User: What surface does this 92-residue minibinder cover on its target, a glyoxalase-like domain-containing protein from the Terrabacteria group?

Target: MCGAVAVSRRVFVSLDCAEGSEGLLARFWAAMLGGEVGFTGSTGAVGVRAEGLWIVAFPVPGYVASTWPHAGVPKQIHLDLAVVDLEAAVAEAVRLGAVAAAVQPDPGRWRVLFDPVGHPFCLTTAAPSE

Starting binder: SLEELNILLKIQEKRANALEEHLLKETDDPKALKEGKKLIKKVNKKIKKLRKSKAPEDVRRKGFTKIAQFQEKVISKVYELIEKAKERAAAQ

Co-folded model of the target and the binder:
Amino acid sequence: MCGAVAVSRRVFVSLDCAEGSEGLLARFWAAMLGGEVGFTGSTGAVGVRAEGLWIVAFPVPGYVASTWPHAGVPKQIHLDLAVVDLEAAVAEAVRLGAVAAAVQPDPGRWRVLFDPVGHPFCLTTAAPSE
Amino acid sequence: SLEELNILLKIQEKRANALEEHLLKETDDPKALKEGKKLIKKVNKKIKKLRKSKAPEDVRRKGFTKIAQFQEKVISKVYELIEKAKERAAAQ
Repeated sequence: MCGAVAVSRRVFVSLDCAEGSEGLLARFWAAMLGGEVGFTGSTGAVGVRAEGLWIVAFPVPGYVASTWPHAGVPKQIHLDLAVVDLEAAVAEAVRLGAVAAAVQPDPGRWRVLFDPVGHPFCLTTAAPSE
Repeated sequence: SLEELNILLKIQEKRANALEEHLLKETDDPKALKEGKKLIKKVNKKIKKLRKSKAPEDVRRKGFTKIAQFQEKVISKVYELIEKAKERAAAQ
């Protein structure tokens, strides 16, 4: 775990979105993570500063949302969020604008939801200690 | 904004279309196809109705949430229809 060999210690996660939805997506993730909108890029991207990472809402021409759980448009990299109370977290995420997925592969350990632009993400109380 | 809402509705339309493509790829069973297409049509009708709505923005945003939640229920039911159709085919 010596830091001398790390290439970087700063992570930015870009989430593709439809042109015009970047503000909505950024506000959602800012609320979800207790962060705040931190910049508006010259490319139209909107950054969200949160503890330990940045989320970038990145507008892409012709954006098509994931069709998970079925074939078609595969999901991109998705976020797994560790929470204290799974049911309370799901309720709060929905109140903030997420949609709980009806198909749940392992609902006792994870809850799959979609963010406003259709990216699946998970809430879990089973945070790994690896 | 209202522009953001229209973008969200378009995402729901594309999601419904993808569900129908999935249904057609997974089964030829007439019962599953008929019932599944009927459910998907209901999603699209709700989207069209909301797109034409002149209700205030906050009411339309709540309407969008209900449509998105309804589509998730339709997806679950279509998956069930596909599974039952596959069970019928395997029993032949």

Advisor: It covers a patch made largely of loops, with a helix and a little strand. All structures and binding effects here are computed, with none measured experimentally.

The binder's first helix runs from target Gly20, Ser21, Leu24 and Arg27, past Pro116 and Val117, to the loop carrying Thr67 and His70. Its third helix meets target Val99, Ala101, Ala102, Val103 and Phe114, and also reaches His70.

User: Up, down or flat: how does I7M/R15G affect binding?

Advisor: Binder Ile7 rests on target Gly20 and Ser21, while binder Arg15 touches target Phe114 and hydrogen-bonds to the Trp68 backbone. Predicted binding goes sharply down, and no reliable bound arrangement emerges. Glycine removes a side chain and may loosen the helix, while methionine may fit poorly, but their effects cannot be separated.

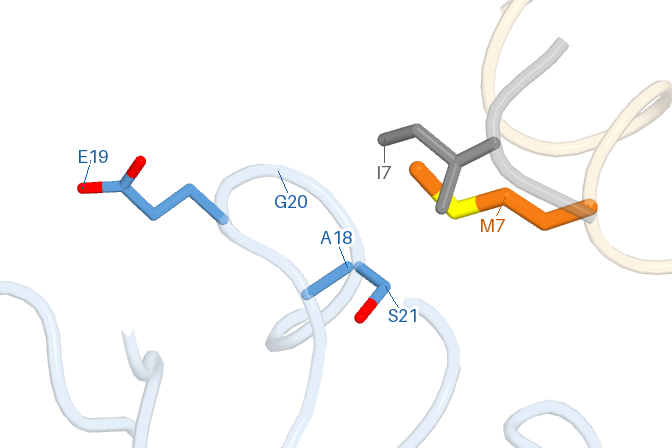
I7M, with the old side chain in gray, the new one in orange, and target Ala18, Glu19, Gly20 and Ser21 in blue. Throughout, dashed lines are the polar contacts of just the one model drawn; the text goes by what most predictions agree on, which may be fewer bonds.

User: What would you expect from K73Y/Y79F?

Advisor: Binder Lys73 grazes target Ala102. Binder Tyr79 lies against target Pro69, His70 and Val103, hydrogen-bonding to His70. Expect weaker binding, so the starting design stays.

The new Tyr73 still only grazes target Ala102, and Phe79 meets target His70 and Ala71 without hydrogen bonds. Binder Arg15 and Ala18 also lose contacts. The missing hydroxyl may contribute, though neither substitution is isolated.

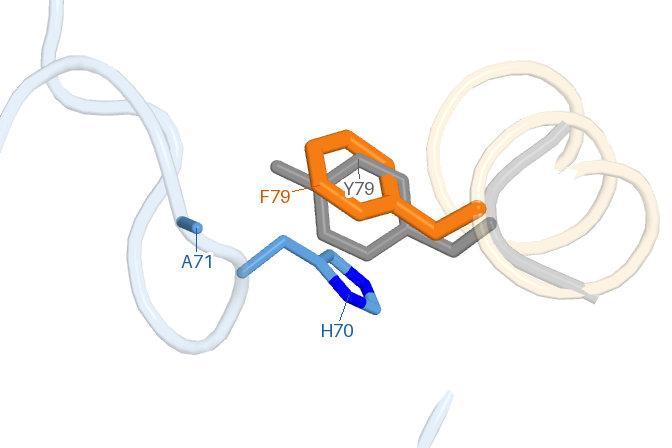
Y79F beside target His70 and Ala71, with the old binder superimposed on the new pose.

User: How should R61K rank against the starting design?

Advisor: Binder Arg61, in the third helix, just brushes target Leu24. The mutant is predicted to rank about level and is not kept. Lysine finds no lasting contact, suggesting that this position contributes little with either positive side chain.

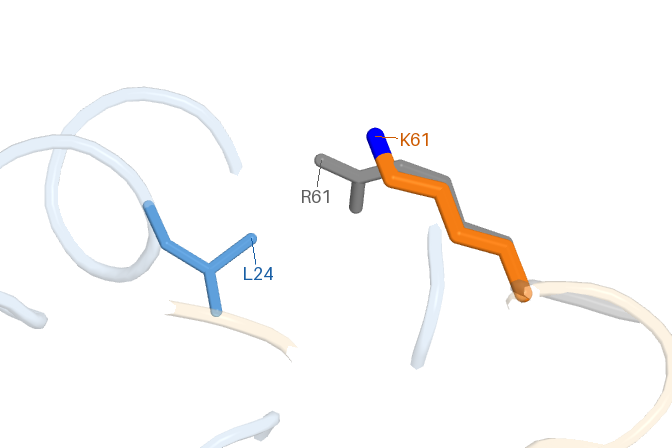
R61K near target Leu24.

User: Is binding diminished in E72N?

Advisor: Binder Glu72, in the third helix, sits against target Ala101, Ala102 and Phe114 and hydrogen-bonds to the Ala102 backbone. Predicted binding is enhanced, making E72N the best design so far.

Asn72 keeps only target Phe114. Binder Ile11, Arg15 and Gln69 gain contacts with target Ala18, Ala65 and Val99, respectively, while Arg15 leaves its earlier partners and binder Ala18 leaves target Thr67. A smaller, neutral side chain may be easier to bury on this nonpolar patch than a charged one.

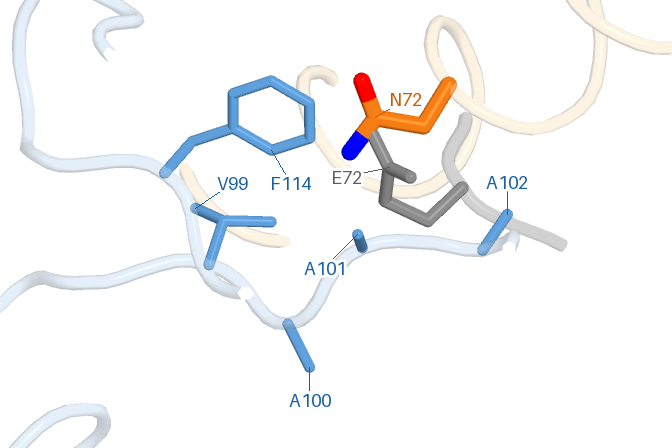
E72N with target Val99, Ala101, Ala102 and Phe114.

User: Does adding I75N give the target a stronger partner?

Advisor: Binder Ile75, in the third helix, leans on target Thr67 and His70. The prediction is a much weaker partner, with no dependable placement on the target. Asparagine probably cannot replace the nonpolar surface that isoleucine offers this loop.

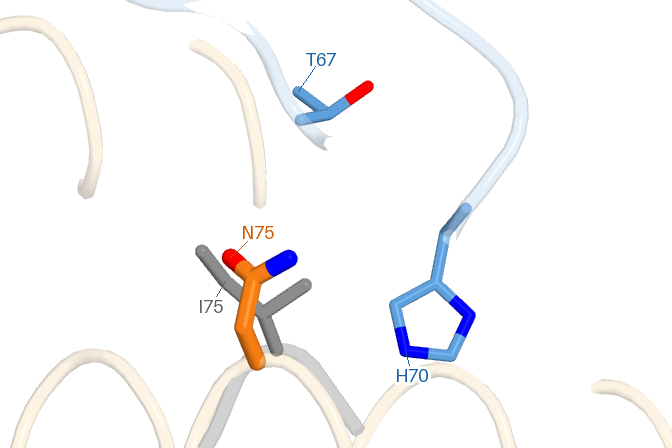
I75N with target Thr67 and His70.

User: Does I11F retain less affinity than the best design so far?

Advisor: Binder Ile11, in the first helix, fits against target Ala18 and Val117. The mutant retains far less predicted affinity, and its position on the target becomes uncertain. Both residues are hydrophobic, so the likely trouble is the ring's size and shape.

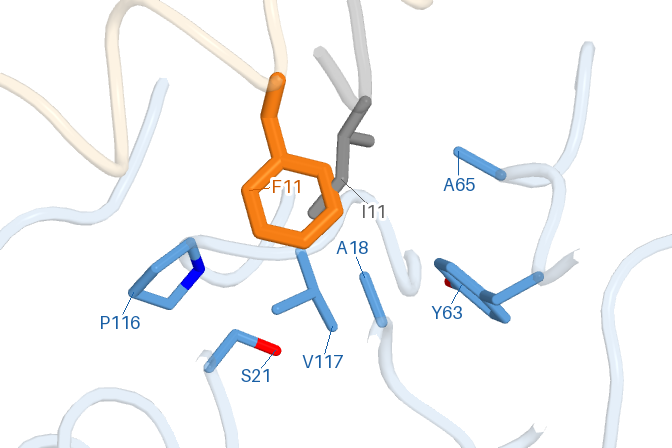
I11F among target Ala18, Ser21, Tyr63, Ala65, Pro116 and Val117.

User: Does A18Y/T65Y send binding up, down or leave it flat?

Advisor: Binder Ala18, in the first helix, hardly reaches target Val64 and Val73, and binder Thr65, in the third, skims target Val99. Predicted binding goes up, and both substitutions join E72N.

Tyr18 now lies against target Val64, Thr67, Gly72 and Val73, while Tyr65 covers target Val94, Ala98 and Val99. The rings plausibly fill space over valine-rich patches that the small residues leave open. The gain belongs to the pair, since neither appears alone.

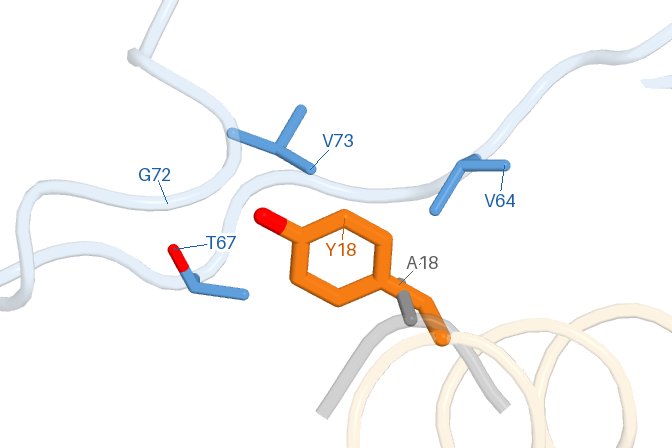
A18Y with target Val64, Thr67, Gly72 and Val73.

User: What should I expect if Y79S is applied to that design?

Advisor: Binder Tyr79 now rests on target His70. Expect weaker binding. Serine still touches that histidine, so the contact partners alone do not explain the drop, although a small side chain presumably covers less of it than a ring does.

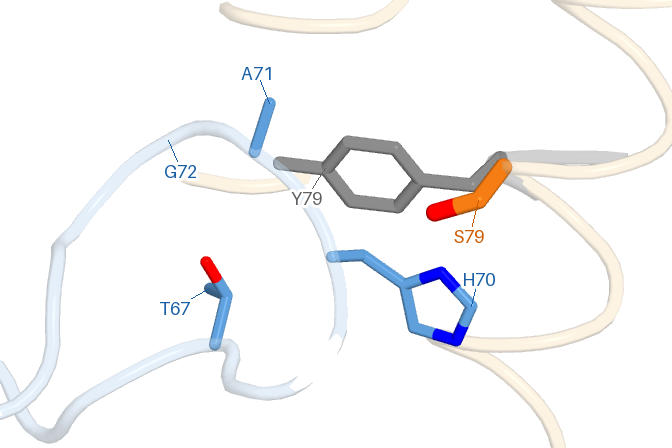
Y79S with target Thr67, His70, Ala71 and Gly72.

User: Where does N72I/Y79H rank against the best design so far?

Advisor: Binder Asn72 contacts target Phe114, and binder Tyr79 contacts target His70. The mutant ranks far below in predicted binding. Both contacts persist, and Ile72 even adds target Val99, so the contacts offer no explanation. Either substitution, or both, could be responsible.

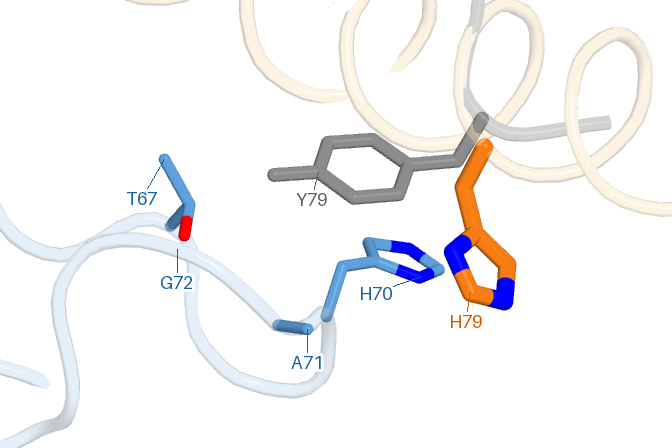
Y79H with target Thr67, His70, Ala71 and Gly72.

User: Does I7N diminish binding?

Advisor: Binder Ile7 still sits over target Gly20 and Ser21. Predicted binding is greatly diminished, and no convincing complex forms. Such small target residues let a side chain approach the backbone closely, and polar asparagine may shed water there without finding compensating hydrogen bonds.

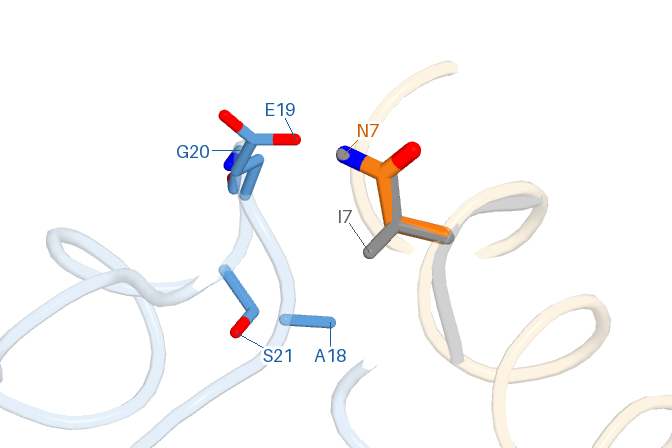
I7N superimposed on the earlier design's pose, beside target Ala18, Glu19, Gly20 and Ser21.

User: Would R15I make a stronger partner for the target?

Advisor: In the best design so far, binder Arg15 touches target Ala65 and hydrogen-bonds to the Ser66 backbone. The mutant is predicted to be a weaker partner.

Ile15 keeps target Ala65 but lacks the hydrogen bond. Binder Ile75 gains target His70, while binder Tyr18 loses target Val64. Isoleucine branches right beside the backbone, which may disturb how the helix sits against this loop.

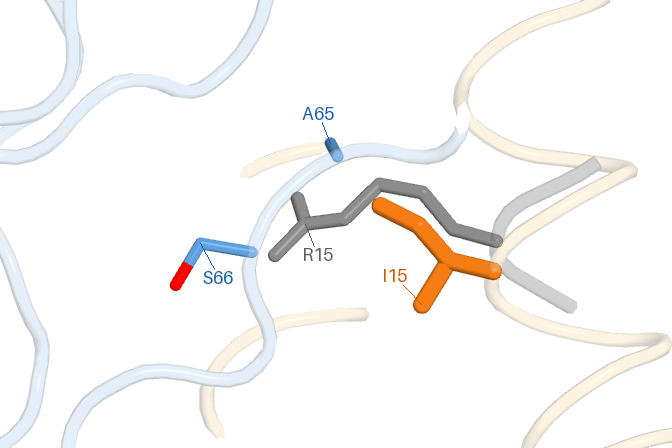
R15I with target Ala65 and Ser66.

User: Does R15S hold less affinity than the best design so far?

Advisor: This replaces the same arginine, which meets target Ala65 and Ser66. The mutant holds far less predicted affinity. The binder adopts a different pose, with Ser15 hydrogen-bonding to the backbone of target Ala100 and Ala102. Serine may be too small and polar to support the original arrangement, and the new bonds apparently do not compensate.

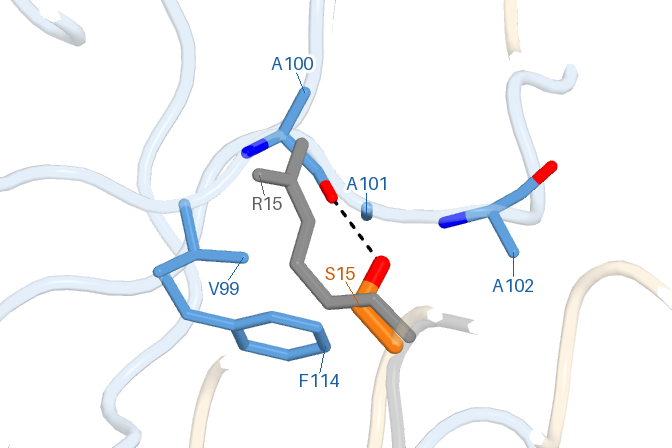
R15S near target Ala100, Ala102 and Phe114, with the old binder superimposed on the new pose.

User: Is binding up, down or flat with E4I?

Advisor: Binder Glu4, early in the first helix, lies against target Leu24 and forms a salt bridge with target Arg27. Computed binding is down. Ile4 keeps the leucine contact, and binder Tyr18 gains a hydrogen bond to the backbone of target Gly72, but losing the charge pair probably outweighs that.

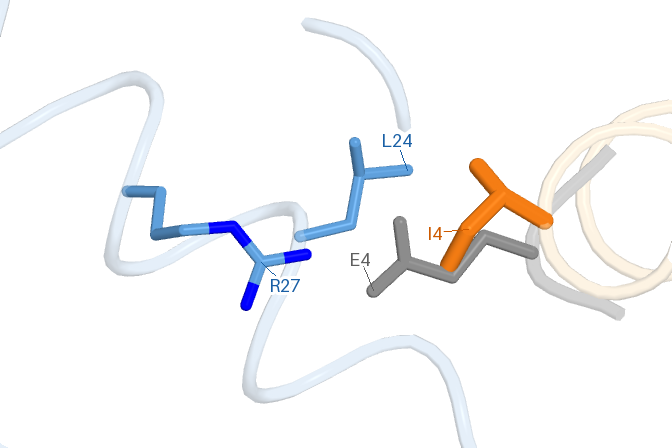
E4I with target Leu24 and Arg27.

User: What would you expect of Y18I/F64E?

Advisor: Binder Tyr18 spans target Val64, Thr67, Gly72 and Val73, while binder Phe64, in the third helix, only brushes target Pro116. Expect much weaker binding.

Ile18 retains just target Val64, and Glu64 has no persistent partner on the target. Binder His22 picks up target Gly72, but binder Arg15 loses its hydrogen bond. Reduced loop coverage could be responsible, as could a charge where phenylalanine may support the binder's own fold.

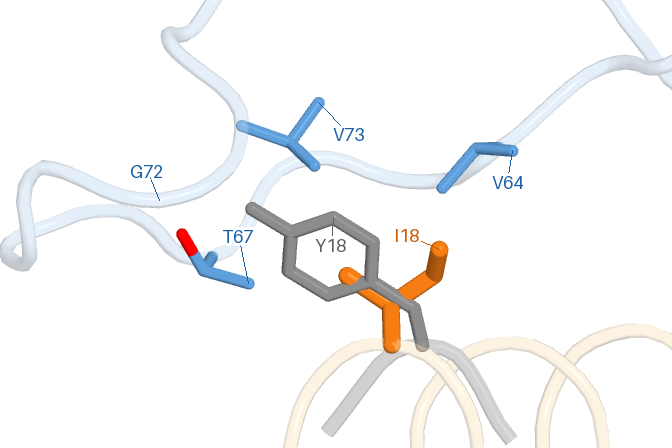
Y18I with target Val64, Thr67, Gly72 and Val73.

User: How should E4L/Y65L be ranked against the best design so far?

Advisor: Binder Glu4 engages target Leu24 and Arg27, and binder Tyr65 covers target Val94, Ala98 and Val99. The prediction puts this mutant far below.

Leu4 touches target Leu24 but cannot form the salt bridge, and Leu65 scarcely reaches target Gly97 and Val99. Binder Leu8 also loses target Pro116. Lost charge pairing and lost aromatic coverage may both contribute, in unknown shares.

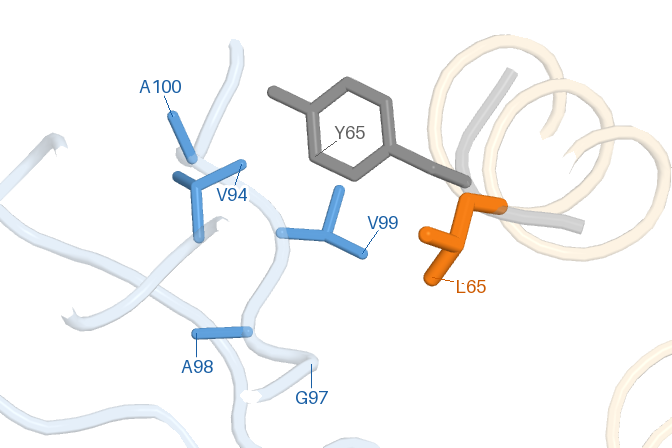
Y65L with target Val94, Gly97, Ala98 and Val99.

User: Is binding diminished with Y18M/Y79F?

Advisor: Binder Tyr18 contacts target Val64, Thr67, Gly72 and Val73, and binder Tyr79 meets target His70 in the same loop. Modelled binding is severely diminished. Met18 reaches only the valines, while Phe79 stays on target His70. A flexible chain may cover the loop less well than a ring, and the hydroxyl lost at binder position 79 may also matter.

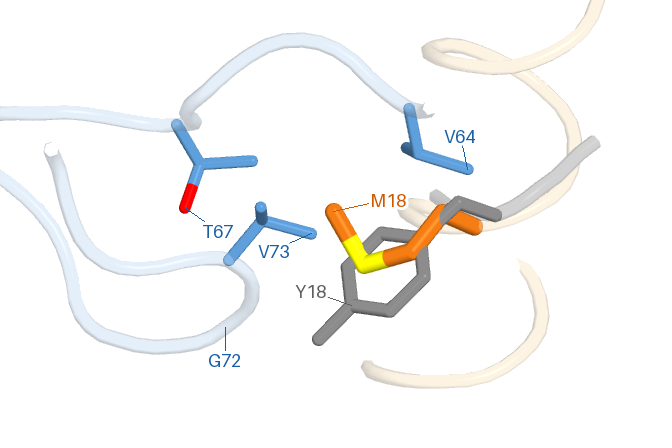
Y18M with target Val64, Thr67, Gly72 and Val73.

User: Does the target get a stronger partner from L8I?

Advisor: Binder Leu8, in the first helix, bridges target Leu24 and Pro116. The prediction is a weaker partner. Ile8 keeps only target Leu24. Binder Ile11 and Ile75 gain target Tyr63 and His70, respectively, while binder Tyr18 loses target Val64. Since the two side chains are isomers, shape probably matters, with leucine's more distant branch reaching the proline.

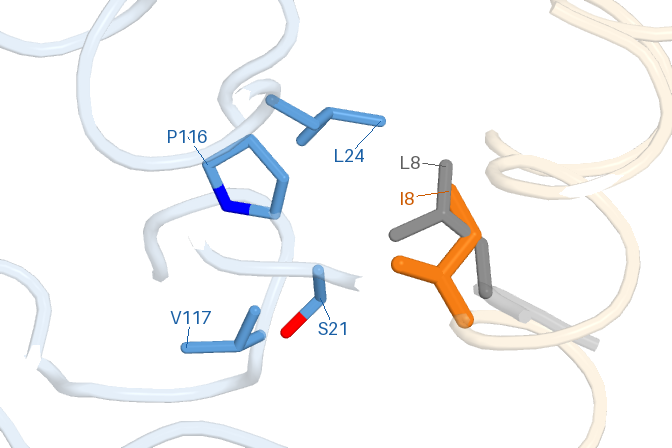
L8I with target Ser21, Leu24, Pro116 and Val117.

User: Does I7Y retain less affinity than the best design so far?

Advisor: Binder Ile7 lies close against target Gly20 and Ser21. Far less affinity is predicted, with no trustworthy bound structure. Tyrosine may be too bulky here. Together with the asparagine mutant, and less directly the methionine one, this suggests a preference for a compact hydrophobic side chain.

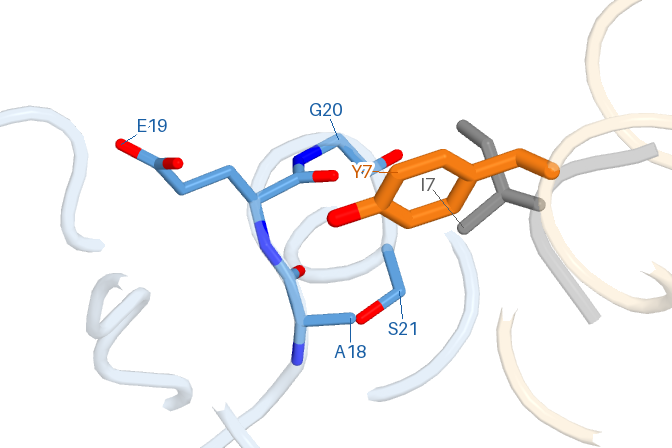
I7Y superimposed on the earlier design's pose, beside target Ala18, Glu19, Gly20 and Ser21.

User: Up, down or flat: what does R15L do to binding?

Advisor: Binder Arg15 rests on target Ala65 and hydrogen-bonds to the Ser66 backbone. Predicted binding goes up, and R15L is kept.

Leu15 holds target Ala65 without that bond. Binder Tyr18 and Asn72 gain hydrogen bonds to the backbones of target Gly72 and Ala102, respectively. Isoleucine touches the same alanine yet fares worse, so hydrophobicity alone is no explanation. Leucine may supply bulk that serine and glycine lack, while suiting the helix better than isoleucine and sparing the interface arginine's charge.

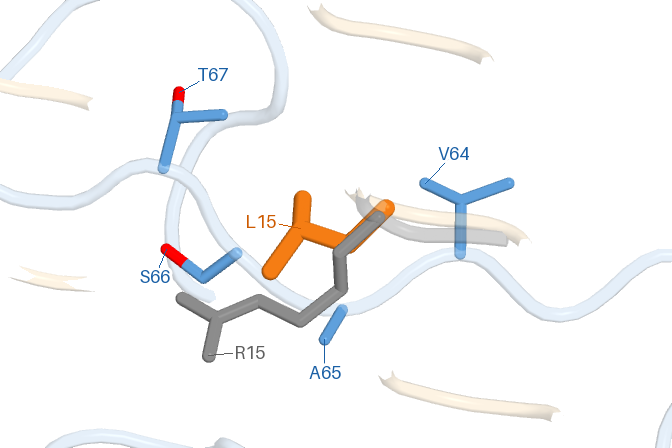
R15L with target Val64, Ala65, Ser66 and Thr67.

User: Which design is best overall?

Advisor: The one carrying R15L/A18Y/T65Y/E72N. Its predicted binding is far better than the starting design's, and its interface is modelled with confidence.

Final binder: SLEELNILLKIQEKLANYLEEHLLKETDDPKALKEGKKLIKKVNKKIKKLRKSKAPEDVRRKGFYKIAQFQNKVISKVYELIEKAKERAAAQ

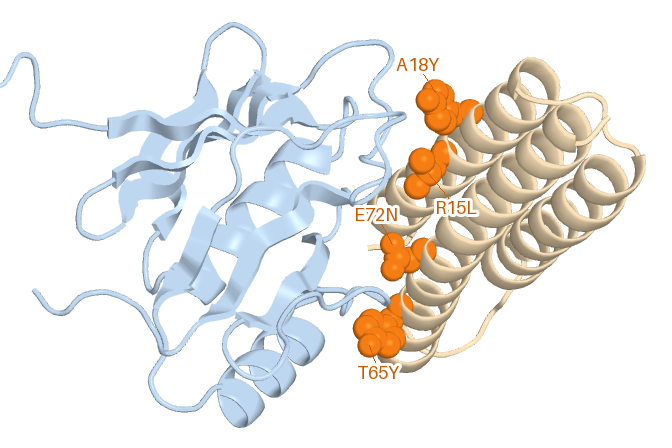
The whole final complex, with the target in pale blue, the binder in pale orange, and side chains that differ from the start as orange spheres.

User: What does this target want from a binder?

Advisor: The predictions favor closely fitted hydrophobic residues along the binder's first helix: Ile7 on target Gly20 and Ser21, Leu8 on target Leu24 and Pro116, Ile11 on target Ala18 and Val117, and Leu15 on target Ala65. Flanking that row, acidic Glu4 pairs with target Arg27, and aromatic Tyr18 covers the target loop from Val64 to Val73.

On the third helix, they favor a broad ring, Tyr65, over target Val94, Ala98 and Val99, neutral Asn72 by target Ala102 and Phe114, nonpolar Ile75 on target Thr67, and Tyr79 on target His70, with a hydrogen bond to the Gly72 backbone. Binder Ala68 touches target Val99 and binder Ser76 hydrogen-bonds to target His70, though no mutant tests either.

They disfavor large rings at binder positions 7 and 11, asparagine at 7 and 75, isoleucine at 8 and 15, serine at 15 and 79, and loss of the charge at 4. They also favor keeping the tyrosines at 18 and 65, although that evidence comes entirely from paired substitutions.